# Fitting a nanobody to the copper chaperone PCu(A)C

A site made of β-strands and loops poses a chemical problem: a binder has to displace water from an uneven surface, fit its nonpolar parts closely, and offer new partners to any polar groups it buries. Here that site belonged to the copper chaperone PCu(A)C of Dissulfurispira thermophila, and the binder was a nanobody.

The target sequence: MRLRILLIIMAVTVANCVQKPPDIQISDAVTVASPIMHGVVSVFMRISNNGGRDMLVGASTDIDGSVVELHDVKDGKMVKVKGIKIPSHDKIEMIPGGMHIMIFKMPDEIKDGFEFTLYLHFERYGKKAVKLKVVKG

The starting nanobody: EVQLVESGGGLVQAGGSLRLFCAASGFTVSSYLMAWLRQAPGKRREWVALILSSGTTIYADSVKDRFTISRDNAKNTVSLQMNSLKPEDTAIYFCARFDVPFGPLWGQGTQVTVSS

The predicted pose of the binder on its target:
């Protein structure tokens, strides 16, 4: 009896002291080619976190030489940022006119439907792969 | 001066339809990615429909097959036809111009309320 209660108390105490791992899911992802700048695409998505807090600290692709930047809007201007907070049990919306991802040095002649993998780098979750398809017009 | 003005919002019963309009001045809508976004009470703004400069349209999964974004270049407007409306479509709807790499342009929004 006492030993079982002690083990239950210890288990609860350990669980309460350990921050829950993040649980990251991506939805409504879309990639659009820049009509003005060659080799540039913009990525919008929803990042859902059903676990402990995290931070998106960077991203990369499977396209050699590509450069990925995280962007936000400050004082009405788009700015590169070092990270995006991903609160626990919350969603981050990357939208036209708000936070978004820009990818530079993509192939200059991207065909409509060009497929690539974006790797999101989270501080705690680690790497999350997202398969994307470019929409051109 | 560049400006976006949304209109056409209102109260509608579930299952009903509503058409939103976005009038642009100071620029040509067909030269940009134009978007409809929405923000429900207590939630973050989300994109629902995009129309690229080419005329290609893209929809969020939650509105696919129910909403249609369109553009009238002669009137310089973007529209959102919303069919089979659900209470969860209740939100303020915003028209936006996305201008890479420059900052966005937003309208003030139009309220859509879907009653059950």
């Amino acid at each position: 009896m006492r030993l079982r209660i002690l083990l239950i108390i210890m288990a609860v105490t350990v669980a309460n002291c350990v921050q829950k791992p993040p649980d990251i899911q991506i939805s409504d992802a879309v990639t659009v080619a820049s009509p003005i700048m060659h080799g540039v695409v913009s990525v919008f998505m929803r990042i859902s976190n059903n676990g402990g807090r995290d931070m998106l600290v960077g991203a990369s692709t499977d396209i050699d030489g590509s450069v990925v930047e995280l962007h936000d809007v400050k004082d009405g201007k788009m700015v590169k940022v070092k990270g995006i907070k991903i609160p626990s049990h919350d969603k981050i919306e990357m939208i036209p006119g708000g936070m978004h991802i820009m990818i530079f040095k993509m192939p200059d002649e991207i065909k409509d439907g060009f497929e690539f993998t974006l790797y999101l780098h989270f501080e705690r979750y680690g790497k999350k792969a997202v398969k994307l398809k470019v929409v051109k017009g | 001066e560049v400006q976006l003005v949304e209109s056409g919002g209102g109260l509608v019963q579930a299952g009903g339809s509503l058409r939103l309009f976005c009038a642009a001045s100071g620029f040509t809508v067909s030269s940009y990615l134009m978007a409809w976004l929405r923000q429900a009470p207590g939630k973050r703004r989300e994109w629902v429909a995009l129309i690229l400069s080419s005329g290609t349209t893209i929809y969020a999964d939650s509105v696919k097959d129910r909403f249609t974004i369109s553009r009238d270049n002669a009137k310089n407007t973007v529209s959102l036809q919303m069919n089979s409306l659900k209470p969860e479509d209740t939100a303020i709807y915003f028209c936006a111009r996305f201008d890479v790499p420059f900052g966005p342009l937003w309208g003030q929004g139009t309220q859509v309320t879907v009653s059950s």

Every structure and every verdict on binding came from a prediction, and nothing was measured. In each round, a script made mutations in the running best, initially the starting nanobody, and the result was compared with that design. Residues are numbered sequentially along each chain, without an antibody numbering scheme.

Round 1. F98L+P101I+G103A changed CDR3, the nanobody's third binding loop. The starting design had no reliable placement on the target, so the old residues had no assignable partners. The combination was computed to be unfavorable. The variant could not be placed either, leaving no contacts to explain the result.

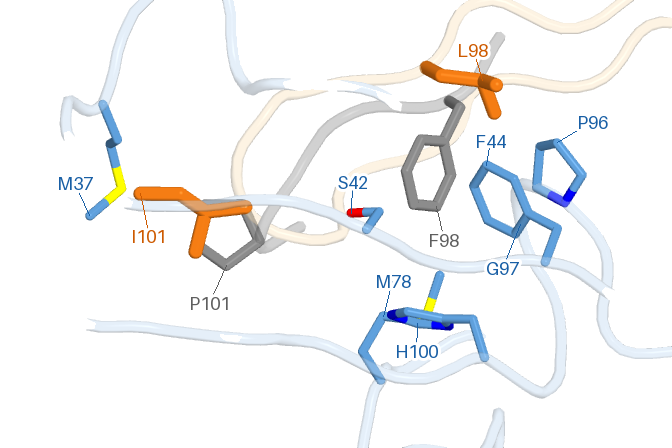
F98L and P101I near target M37, F44, M78 and P96, with old side chains gray, new ones orange and target residues blue. Only one of the repeated predictions is pictured each time, with dashes for its possible hydrogen bonds; the text counts only contacts that most of the models share.

Round 2. G103S gave a small polar side chain to a CDR3 glycine with no known partners. This was computed to be unfavorable, and the binding geometry stayed uncertain. Serine allows fewer backbone shapes than glycine, but nothing showed whether that mattered.

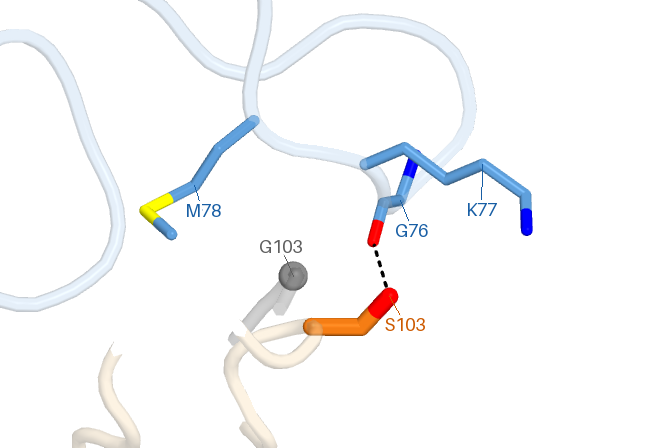
G103S beside target G76, K77 and M78.

Round 3. F98L+V100P removed an aromatic ring from CDR3 and added a backbone-restricting proline, at positions whose contacts were undefined. The pair was computed to be unfavorable. With no dependable model of the complex, neither mutation could be singled out.

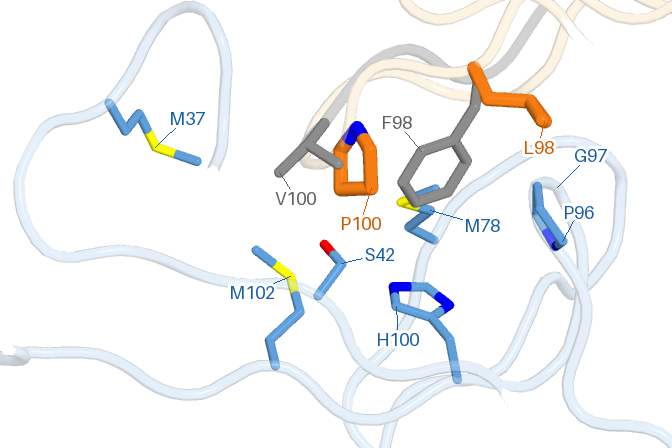
F98L and V100P near target M37, S42, M78 and P96.

Round 4. L50Y, in CDR2, exchanged a leucine of unknown role for a larger, hydroxyl-bearing ring. The exchange was computed to be unfavorable. Tyrosine can supply both nonpolar surface and a hydrogen bond, but no credible interface emerged in which to look for either.

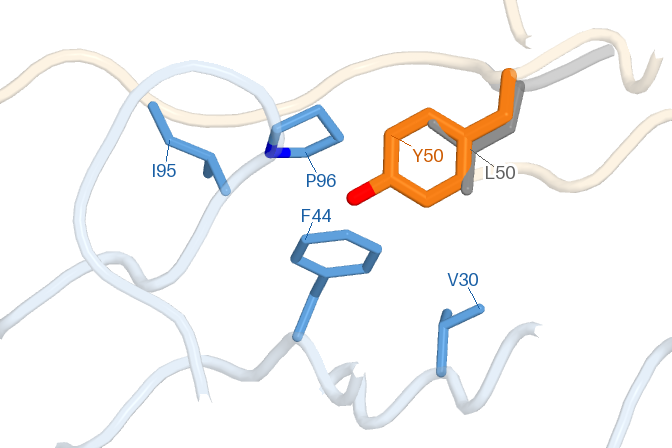
L50Y with target V30, F44, I95 and P96.

Round 5. V100F enlarged a CDR3 valine, still without identifiable partners, to an aromatic residue. The effect was computed to be about neutral, and the starting design remained the running best. The ring alone did not settle the nanobody onto the target.

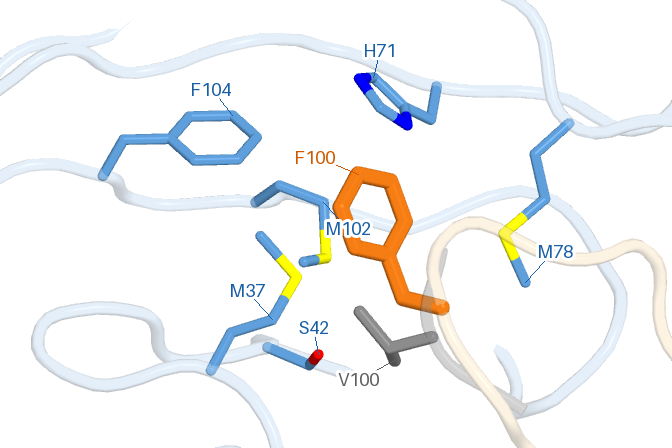
V100F near target M37, H71, M102 and F104.

Round 6. L52Q put a polar amide in place of another CDR2 leucine whose contacts were unknown. The mutation was computed to be unfavorable and was dropped. The placement was again too uncertain to suggest a reason.

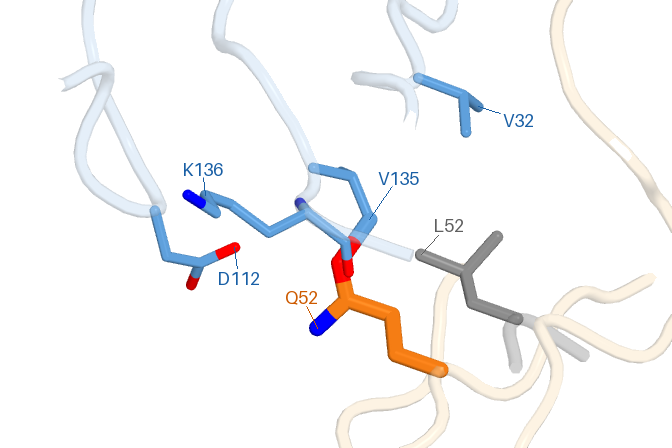
L52Q with target V32, D112, V135 and K136.

Round 7. V100F+F102T added a ring at one CDR3 position and removed one from another; neither old residue had established contacts. Together they were computed to be favorable, and the variant became the running best. An interface could now be described: binder F100 lay against target M37, H71, M102 and F104, while binder T102 only grazed target M78. Flexible, polarizable methionines make good neighbors for an aromatic ring. Since V100F alone had been neutral, F102T evidently mattered in this pairing, perhaps by removing bulk that had obstructed the loop.

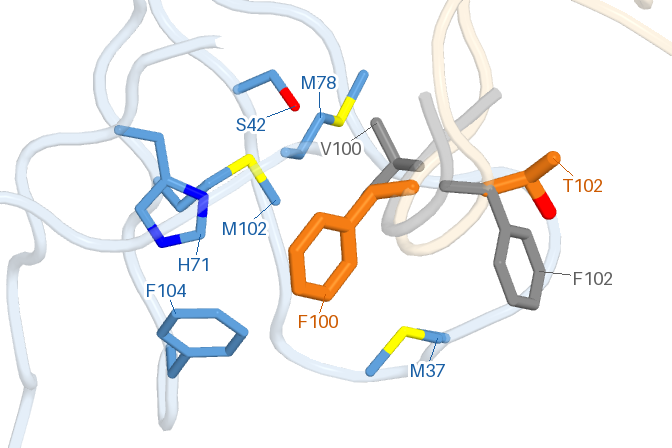
V100F and F102T among target M37, H71, M78, M102 and F104.

Round 8. L33I+L50I+F100S altered all three binding loops. Binder L33, in CDR1, had rested on target V32 and P96; binder L50 had brushed target V30, V32, F44 and P96; and binder F100 had occupied the patch around target M37 and M102. The set was computed to be unfavorable. Binder I33 met target V32 and P35, and binder I50 met target F44 and P96, but the serine found no lasting partner. Losing the ring plausibly outweighed gains elsewhere, including a hydrogen bond from binder W106 to the backbone of target G97, although the isoleucines may have shared the blame.

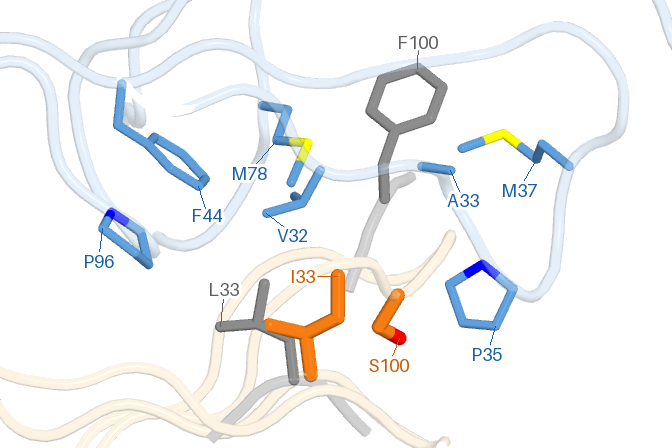
F100S and L33I near target V32, P35, M37 and P96.

Round 9. P101G replaced a rigid CDR3 proline that had made no persistent contact with the target. Computed to be favorable, it was carried forward. The glycine itself only skimmed target M37 and M78, but its neighbor, binder F100, gained contacts with target V32, A33 and V41. The benefit was probably indirect, with a freer backbone letting the ring seat more fully.

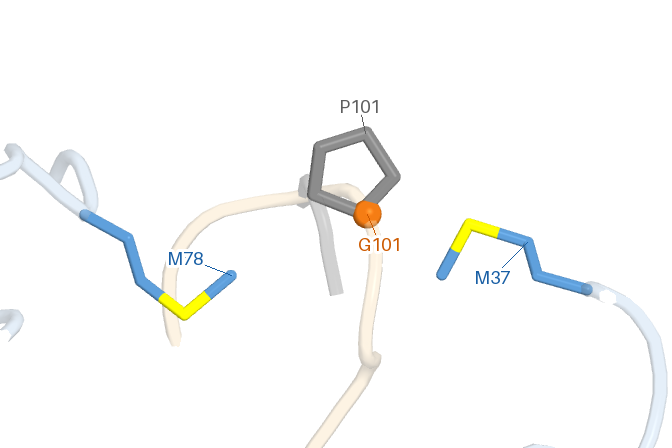
P101G beside target M37 and M78.

Round 10. T56Q+F100Y lengthened a polar CDR2 side chain and added a hydroxyl to the ring. Binder T56 had lightly touched target V135 and K136, while binder F100 had covered target V32 through P35, along with M37, V41, S42 and M102. This pair was computed to be unfavorable. Binder Q56 leaned on target V135, and the tyrosine hydrogen-bonded to the backbone of target V32 and S34 but no longer lay against target A33 or V41. Those bonds may not have repaid the cost of stripping water from the hydroxyl, though the two mutations were not tested separately.

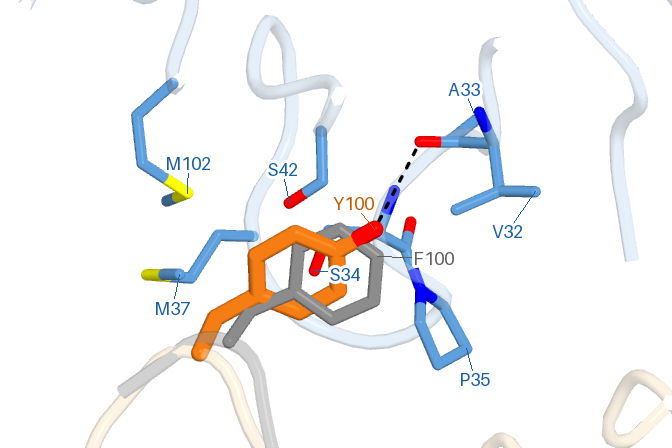
F100Y with target V32, A33, S34, P35 and M37.

Round 11. F98W+G103S+P104S reworked CDR3. Binder F98 had sat among target S42, F44, M78, P96 and H100; binder G103 had glanced off target G76, K77 and M78; and binder P104 had rested on target V73 and G97. The trio was computed to be favorable and gave the new running best. The tryptophan kept the old ring's partners, added target G97 and hydrogen-bonded to target S42. Binder S103 had no stable contact, and binder S104 stayed against target G97. Elsewhere, binder S54 gained hydrogen bonds to target G137, while binder L33 and W47 left target P96 and binder F100 left target V41. A larger ring with an NH donor seemed suited to this partly polar patch, but the credit belonged to the set.

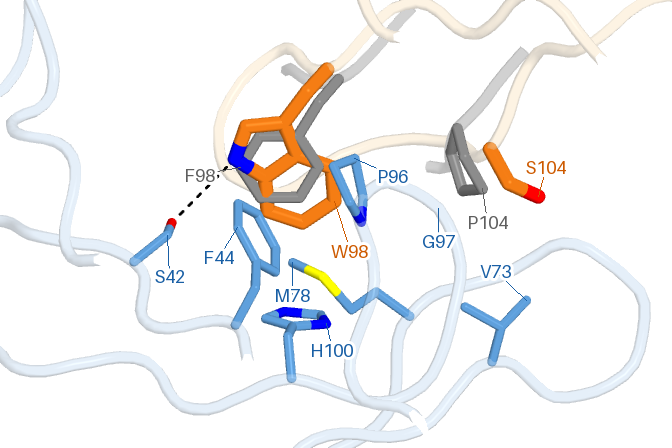
F98W and P104S among target S42, F44, V73, M78, P96 and G97.

Round 12. S54Q+F100G+S103I changed CDR2 and CDR3. Binder S54 had been hydrogen-bonded to target G137, binder F100 had lain across target V32 through P35 and S42, and binder S103 had lacked a regular partner. The result was computed to be strongly unfavorable, and the nanobody could no longer be placed reliably. Removing the ring was a likely contributor, though disturbing the CDR2 contact or crowding position 103 could also have hurt.

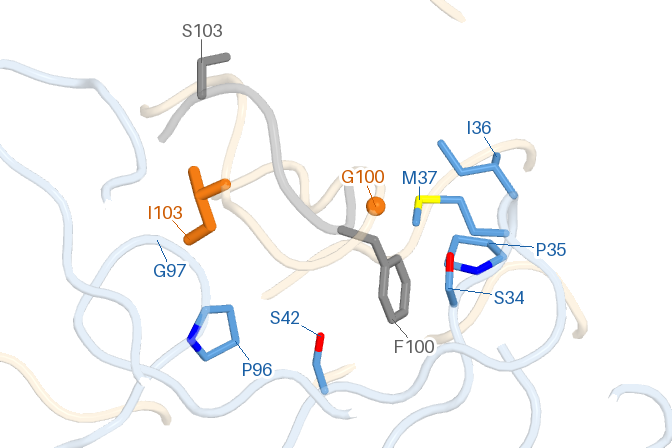
F100G and S103I near target S34, P35, M37, S42 and P96.

Round 13. A35H put an imidazole ring in CDR1, where the alanine's methyl group had met target P96. This single mutation was computed to be strongly unfavorable. The histidine still touched that proline, as binder L33 and L50 now did, but L50 lost target V30 and binder S54 lost its hydrogen bonds to target G137. The spread of changes suggested that a larger, more polar residue could be accommodated only by shifting the interface.

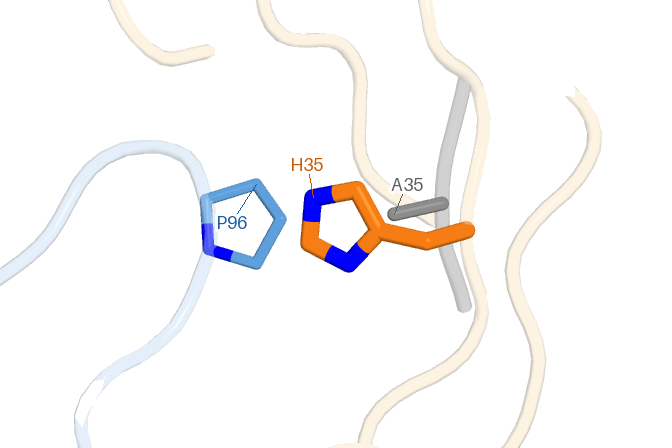
A35H beside target P96.

Round 14. F100L kept the position hydrophobic while removing the ring that had spanned target V32, A33, S34, P35 and S42. Leucine was computed to be strongly unfavorable. It reached target S34, M37, S42 and M102 but gave up V32, A33 and P35. Binder L50 again lost target V30, and binder S54 its hydrogen bonds to target G137. Hydrophobicity alone was apparently insufficient, and the broad, flat shape of phenylalanine seemed to matter.

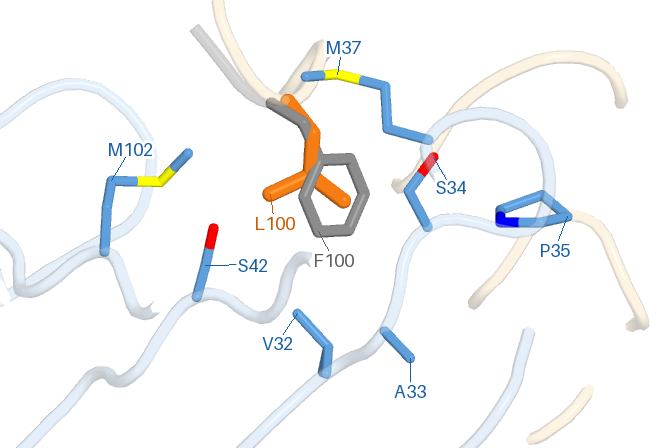
F100L with target V32, S34, P35, M37, S42 and M102.

Round 15. F100V restored the starting residue in place of the same ring, which had covered target V32 through P35 and S42. The reversal was computed to be unfavorable by a wide margin. Valine reached only target M37. Binder W98 also lost its hydrogen bond to target S42 and its contact with target M78, and binder S54 lost a hydrogen bond to target G137. The phenylalanine, neutral when added to the starting design, now appeared to hold other parts of the interface in position.

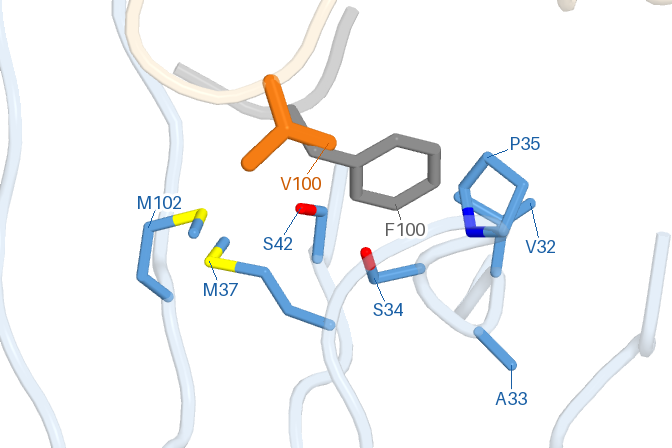
F100V with target V32, S34, P35, M37, S42 and M102.

Round 16. S104R put a long, positively charged side chain in CDR3, where serine had rested against target G97. It was computed to be favorable and was kept. The arginine retained that contact and added a hydrogen bond to the glycine's backbone, a plausible source of the gain since it formed no salt bridge. Binder S54 lost its hydrogen bonds to target G137 here too, so their loss alone was unlikely to explain the earlier setbacks.

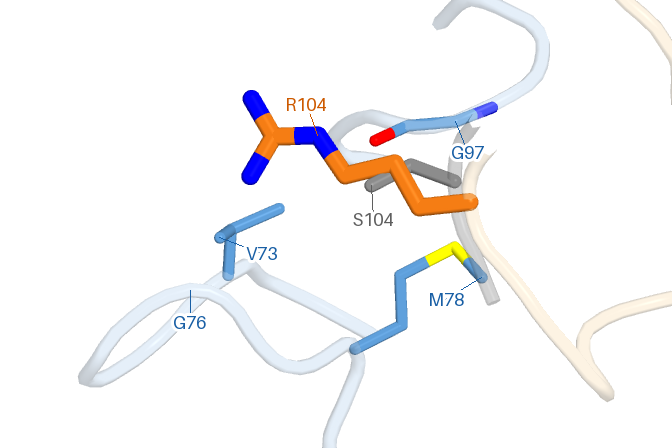
S104R near target V73, G76, M78 and G97.

The design from round 16 was the best overall. It carried F98W+V100F+P101G+F102T+G103S+P104R relative to the start, was computed to be far more favorable, and had a confidently predicted interface.

Its sequence: EVQLVESGGGLVQAGGSLRLFCAASGFTVSSYLMAWLRQAPGKRREWVALILSSGTTIYADSVKDRFTISRDNAKNTVSLQMNSLKPEDTAIYFCARWDFGTSRLWGQGTQVTVSS

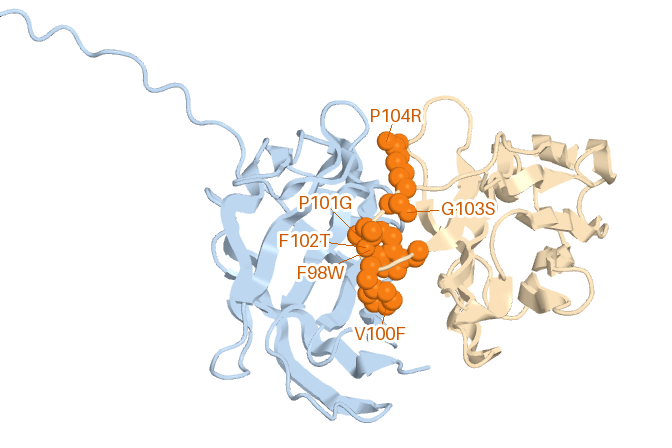
The whole final complex, with the target pale blue, the binder pale orange and side chains that differ from the start as orange spheres.

What did this target want from a binder? The predictions favored two aromatic residues in CDR3. Phenylalanine at position 100, the best-supported choice, covered target V32 through P35, M37 and S42. Tryptophan at 98 sat among target F44, M78, P96, G97 and H100 and hydrogen-bonded to target S42. Around them, the predictions favored a flexible glycine at binder position 101, threonine over phenylalanine at 102, and an arginine at 104 that could bond to the backbone of target G97.

Unchanged residues completed the modelled interface, though most were never varied. Binder L33, L50, L52 and I58 supplied nonpolar surface for target V30, V32 and V135, and binder S53 bonded to the backbone of target G137. In the nanobody's framework, L37, R45, W47 and W106 gathered around target I95, while binder R44 and E46 formed salt bridges with target D90 and R46, respectively.

The predictions argued most clearly against histidine in place of the small alanine at binder position 35, and against smaller aliphatic residues at 100. Tyrosine at 100 also fared worse, though only in the company of another mutation. Overall, they favored well-seated aromatic rings, a loop free enough to position them, and hydrogen bonds that left their fit intact.